Tuning a nanobody against an Mrr domain protein

The target is a restriction endonuclease type IV Mrr domain-containing protein, possibly just one domain of it.

Target sequence: MADREKIKAFVQDVLGCGCAEEVFKVIELRHKRKGDVKYDRINIGNRLLVYVLRADDPAFIGEELPGMLSEGLKERDSGGFNRFRLVLATGVPSAGVAATNAYKATGLADDRLFLHVVHPAQIKF

Starting nanobody, numbered sequentially along the chain: QVQLQESGGGLVQAGGSLRLSCAGSGRTFSLMPMAWFRQAPGKEREFVSSIVWRSGFTVYRDSVKGRFTIARDNAANAVYLQMNSLKPEDTAVYYCAAVDRRSYDLYWGQGTQVTVSS

Predicted structure:
């Protein structure tokens, strides 16, 4: 089982969520797949949806990230979540650049959708 | 280096159709998202539609869903935007954009004017 304290710390300290303590009474982690993309799906209090994608290849990211953003946005809206955060964990700077520009090219941005590029060492779970 | 050239713009009456084309040159074009943006006078450039090469995944701005269709032609190394049921508010300069494979920067074409008269 995933460490609930480590997930909470990540969401608070790395993603900067100011969520109330009662929201953290629900922390669910599931390992998911969409096609060739493996990701962690995290539900915080039925209010915050987080996908964590671990990938280093900029070409793979440019191809697959738009679909993952769309998937998460659809789940956020149909599932009644307040926020969706897509996290790309990579130690490769060009992967981060690819993600940022693929995100811009999708036009999916709104005030309830966030892209985070983080180093894998910042994820303890 | 990616070079992008738009074509197909023009003047059309409301309710009409236009098909925009974007042709790229350079060897890295095929693996990166391509998009259409537009800019009306005095307004910020706004997203219209995008397509991802390998998956064919498409995204549309809400105001154009059901009216505009983005497509790739692998043989022509080109992206098209079919615009149907055009409205005066669609009037803008339309820009093609692509992510450069080497730098992953977003590159823009020079734009093509679309004018929809009432």

All structures and binding outcomes here are computed predictions, not measurements.

1. The double mutant F57D, V59Q underperforms the starting design in silico. Both positions are in the binder's CDR2, where Phe57 lies against the target's Pro66, Gly67 and Ser70, and Val59 meets the target's Leu108. The mutant cannot be placed reliably, so its contacts are unknown. A charge and an amide probably suit this largely nonpolar surface poorly, though their effects cannot be separated. The starting design stays as the template for further substitutions.

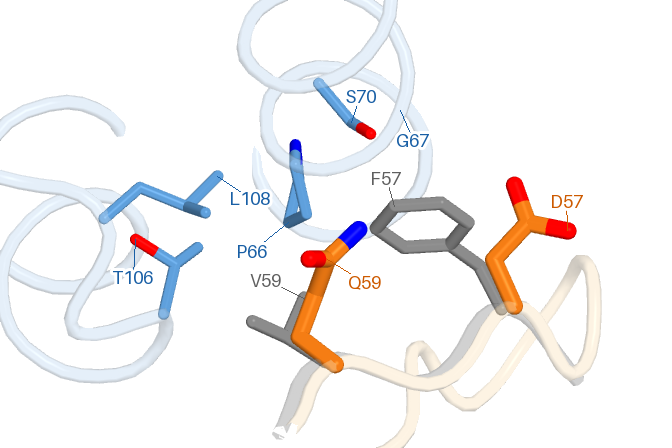
F57D and V59Q laid onto the earlier pose, with old side chains gray, new ones orange and target residues, including Pro66, Ser70 and Leu108, blue. The close-ups each come from a single predicted structure, whose polar contacts are dashed; a bond that most other predictions lack is treated as absent in the text.

2. With P33E and W53I, the nanobody is less likely to bind, by the model. In the template, CDR1's Pro33 rests on the target's Ala102 and Ala105, while CDR2's Trp53 only grazes the target's Glu63. No dependable pose emerges for the mutant. Two alanines offer a carboxylate nothing to pair with, which makes Glu33 a suspect, but this pair alone cannot settle it.

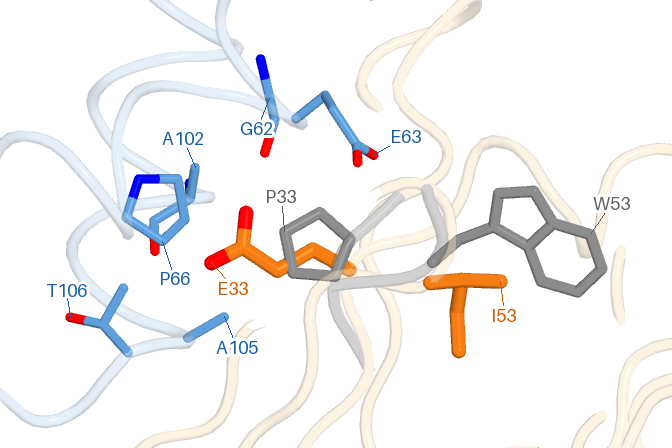
P33E and W53I overlaid on the earlier pose, with target Glu63, Ala102 and Ala105.

3. Combining L31H in CDR1 with V52K in CDR2 is expected to hurt. The binder's Leu31 brushes the target's Glu63, and its Val52 sits against both Glu63 and Pro66. A lysine near a glutamate might look attractive, but the mutant has no trustworthy pose to support a salt bridge. Losing valine's compact fit may be the cost, although His31 could contribute. The template stands.

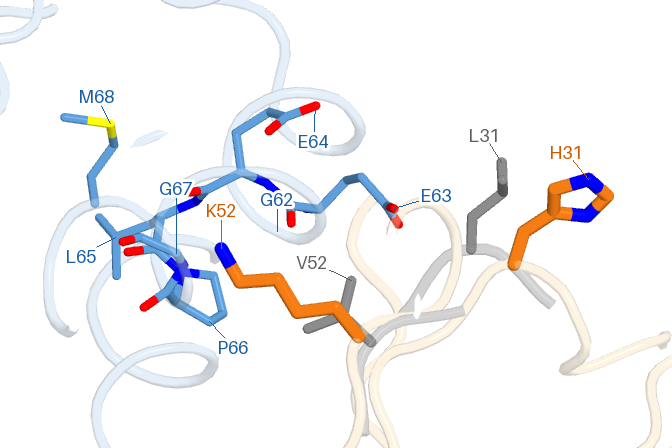
L31H and V52K on the earlier pose, beside the target stretch from Gly62 to Met68.

4. The P33F, R54G mutant is inferior by the score and is dropped. It replaces the proline that meets the target's Ala102 and Ala105, and removes a CDR2 arginine side chain that leans on the target's Glu63. Its position on the target is uncertain. Phenylalanine may be too bulky here, while glycine gives up a contact and may loosen the loop.

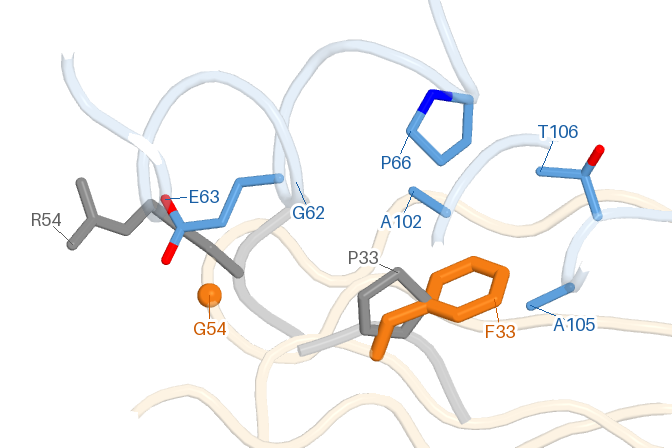
P33F and R54G, with target Glu63, Pro66, Ala102 and Ala105.

5. On its own, W53I outperforms the template in silico and is carried forward. The binder's Trp53 has only a marginal contact with the target's Glu63, and Ile53 has no persistent contact, so the contacts do not explain the gain. The result does clarify mutant 2: since W53I is favorable alone, P33E is the likely liability there.

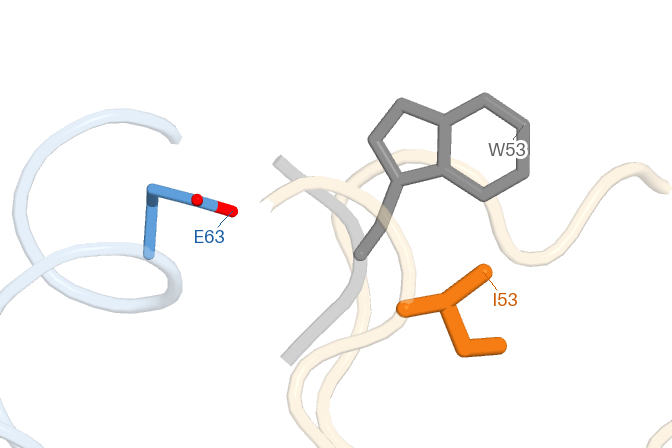
W53I, shown with target Glu63.

6. With D105G in CDR3, the modelled interface improves, and this becomes the template. The binder's Asp105 skims the target's Val97 and Asn101, and Gly105 skims only Asn101. The gains appear elsewhere: binder Met32 now rests on target Ala59, and binder Tyr104 recovers its starting contact with target Ser94. Glycine's backbone freedom, or the removal of a charge, may let the neighboring residues settle closer.

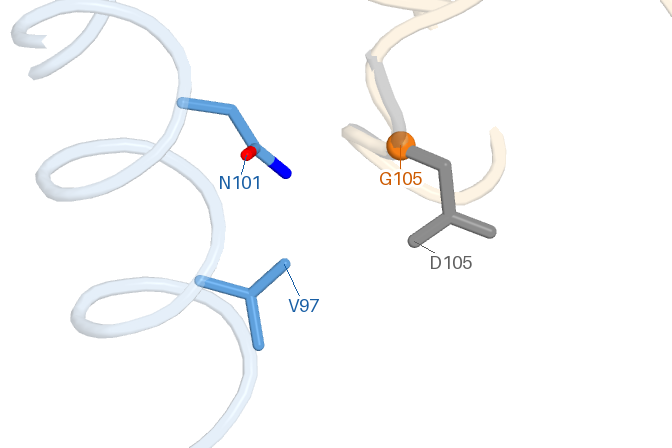
D105G next to target Val97 and Asn101.

7. The CDR3 pair D100G and S103D is superior by the score, and both substitutions join the template. Binder position 100 has no lasting contact with the target before or after, and position 103 only grazes the target's Val97 as either serine or aspartate. The contacts offer no explanation, though an effect on loop shape is possible.

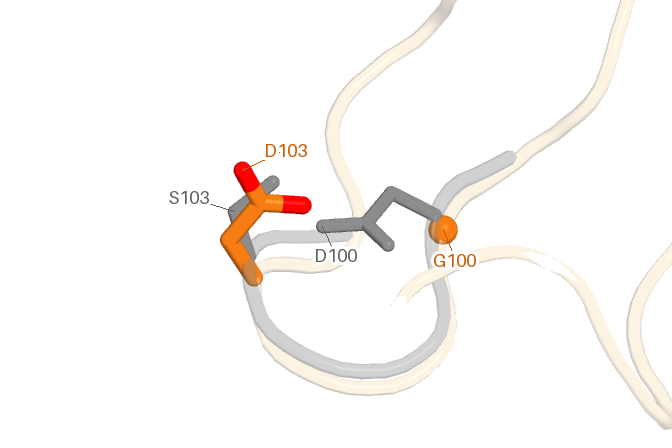
D100G and S103D, with no target residue near enough to draw.

8. F57W together with Y104F is expected to hurt badly. In the template, Phe57 covers the target's Pro66 and Ser70. CDR3's Tyr104 nestles among the target's Pro58, Ala59, Ser94 and Ala98, and makes a backbone hydrogen bond to its Asn101. Both substitutions keep an aromatic ring, yet the mutant has no reliable placement. The larger indole may not fit, or the tyrosine hydroxyl may matter. Neither is kept.

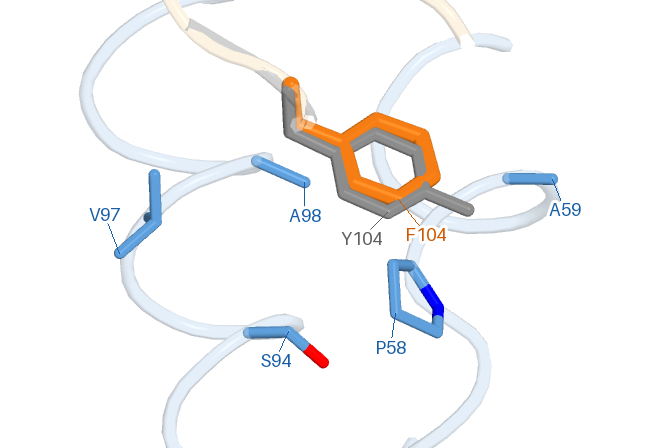
Y104F among target Pro58, Ala59, Ser94, Val97 and Ala98.

9. The A35L, L106F mutant underperforms by a wide margin in silico, leaving the template unchanged. CDR1's Ala35 just reaches the target's Ala105, and CDR3's Leu106 lies along the target's Asn101 and Lys104. Both substitutions add bulk against the same helix, so crowding is plausible, but there is no credible pose to check this against.

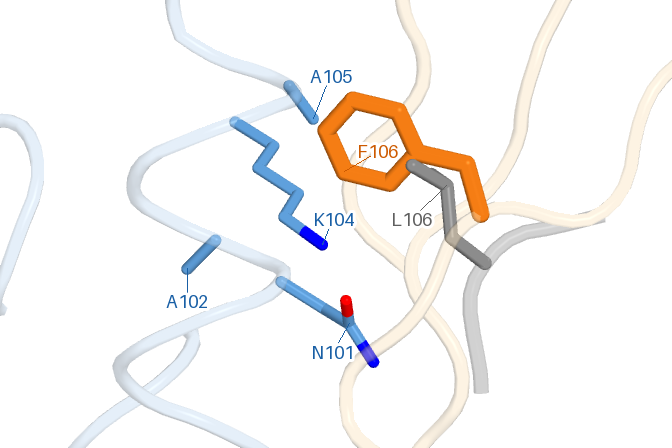
L106F laid onto the earlier pose, with target Asn101, Ala102, Lys104 and Ala105.

10. V99T plus Y104R makes the nanobody far less likely to bind, by the model, and is discarded. CDR3's Val99 normally contacts the target's Asn101, the same residue that binder Tyr104 hydrogen-bonds to. The mutant's contacts cannot be read with confidence. Threonine keeps valine's shape but adds polarity, and arginine brings a flexible, charged chain to the tyrosine's mostly nonpolar patch. Either could be responsible.

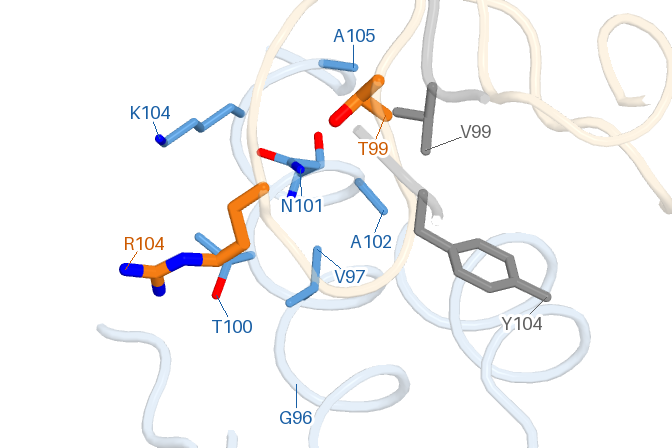
V99T and Y104R on the earlier pose, near target Val97, Thr100, Asn101 and Lys104.

11. With P33G and L106Q, the modelled interface deteriorates sharply, so the template holds. The binder's Pro33 had been touching the target's Ala102, and its Leu106 the target's Asn101 and Lys104. The mutant finds no convincing pose. Glycine removes both a side chain and proline's rigidity, and glutamine makes a hydrophobic contact polar, so lost packing along this helix is a reasonable guess.

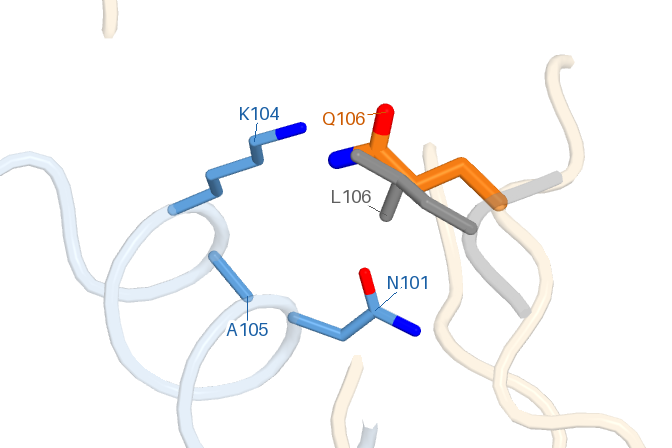
L106Q beside target Asn101, Lys104 and Ala105.

12. The P33I, R102S mutant is far superior by the score and becomes the template. The binder's Ile33 sits on the target's Ala102 as proline did, while CDR3 position 102 has no stable contact as arginine or serine. Two interactions appear elsewhere: framework Phe37 meets target Ala105, and binder Arg101 forms a salt bridge with target Glu63. Isoleucine may fill the space better, or Ser102 may let its neighbor reorient. Neither substitution is tested alone, so the credit belongs to the pair.

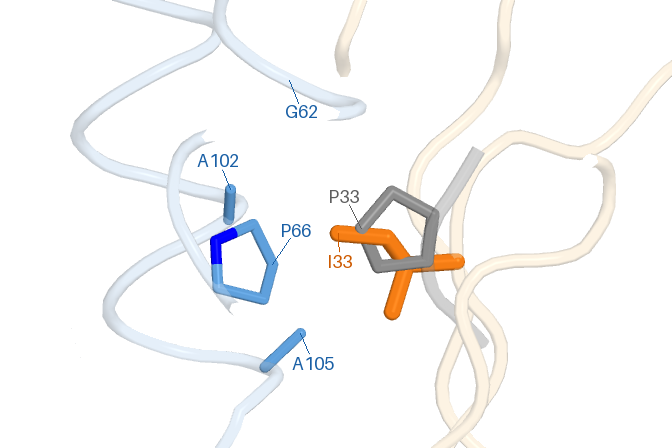
P33I with target Gly62, Pro66, Ala102 and Ala105.

13. The single substitution V52R underperforms heavily in silico and is rejected. The binder's Val52 contacts the target's Glu63 and Pro66, whereas Arg52 keeps only Pro66 and makes no salt bridge. Binder Phe57 also loses target Pro66 and Gly67, and binder Phe37 loses target Ala105. A long cationic side chain seems to disrupt the surrounding packing, which also fits the lysine in mutant 3.

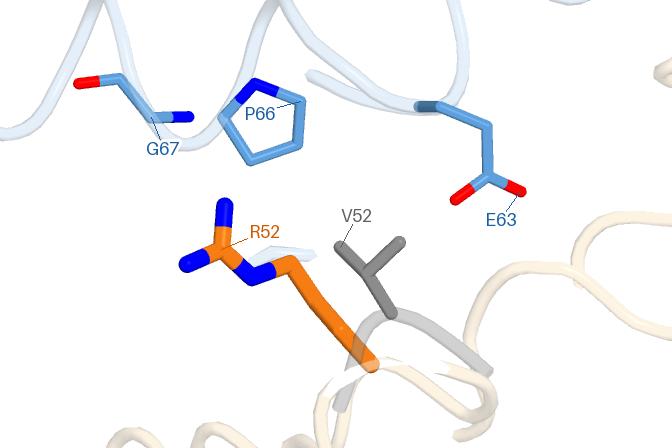
V52R facing target Glu63, Pro66 and Gly67.

14. I33A with R101K is expected to hurt a great deal. The binder's Ala33 no longer holds a contact with the target's Ala102, and Lys101 merely brushes the target's Glu63, where arginine made a salt bridge. Binder Tyr104 also loses target Ser94. Alanine is probably too short, and lysine may lack the reach and geometry of a guanidinium group. Their shares of the loss are unknown, and the template keeps Ile33 and Arg101.

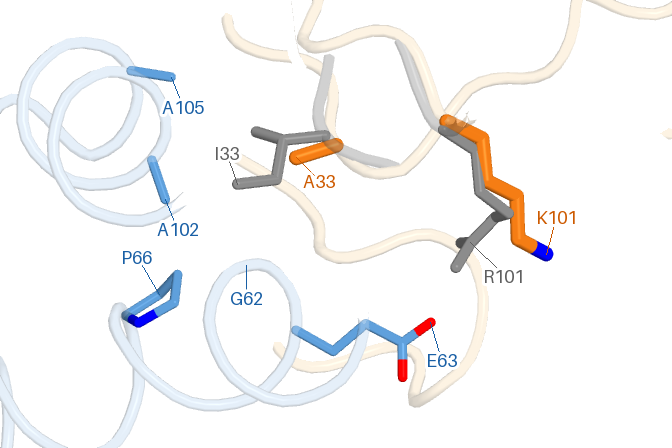
I33A and R101K, with target Glu63, Pro66, Ala102 and Ala105.

15. After F57S and L106Y, the nanobody is much less likely to bind, by the model. The pose shifts. Binder position 57 leaves the target's Pro66, Gly67 and Ser70 for a faint contact with Asp13, and position 106 leaves the target's Asn101 and Lys104 to graze Val118 and His119. The binder's Met32, Phe37 and Val52 lose target Ala59, Ala105 and Glu63, respectively. Removing one ring, adding another, or both may destabilize the original arrangement.

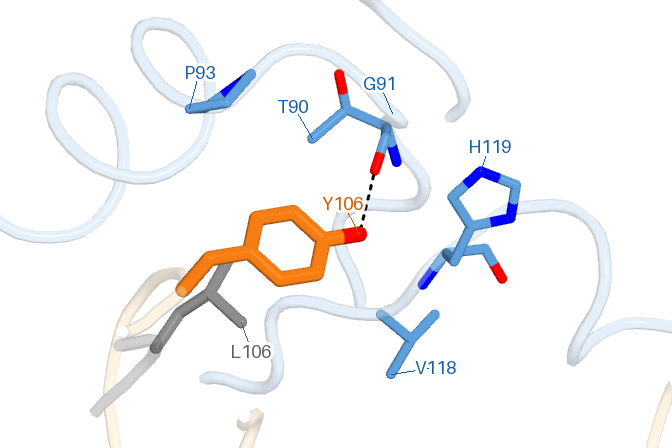
L106Y with the old binder laid onto the new pose, near target Pro93, Val118 and His119.

The best design is mutant 12, which carries P33I, W53I, D100G, R102S, S103D and D105G. It far outperforms the starting nanobody in silico, and its interface is predicted with confidence.

Final sequence: QVQLQESGGGLVQAGGSLRLSCAGSGRTFSLMIMAWFRQAPGKEREFVSSIVIRSGFTVYRDSVKGRFTIARDNAANAVYLQMNSLKPEDTAVYYCAAVGRSDYGLYWGQGTQVTVSS

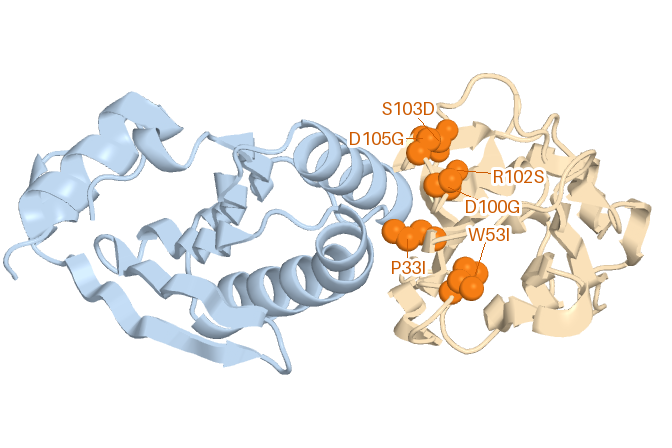
The whole final complex, with the target pale blue, the binder pale orange and side chains that differ from the start as orange spheres.

For this target, the predictions favor closely fitted, mostly hydrophobic side chains against its helices. On one side, the binder's Ile33 and Phe37 cover the target's Ala102 and Ala105, while its Val99 and Leu106 meet target Asn101, with Leu106 also reaching Lys104. On the other, the binder's Met32, compact Val52 and aromatic Phe57 follow the target from Ala59 to Ser70. Binder Tyr104 spans the two sides, and binder Phe47 and Val59 cover target Thr106 to Leu108. The target's Glu63 takes a salt bridge from binder Arg101, with Arg54 alongside.

The predictions disfavor long positive side chains at binder position 52 and, by inference, an acid at 33. Mutants with a tiny or aromatic residue at 33, lysine at 101, or any tested replacement of Phe57, Tyr104 or Leu106 also fare worse, though each carries a second substitution. The favored approach is to preserve those contacts, keep a medium, branched hydrophobic residue at 33, and explore loop positions with little direct contact, such as 53, 100, 102, 103 and 105.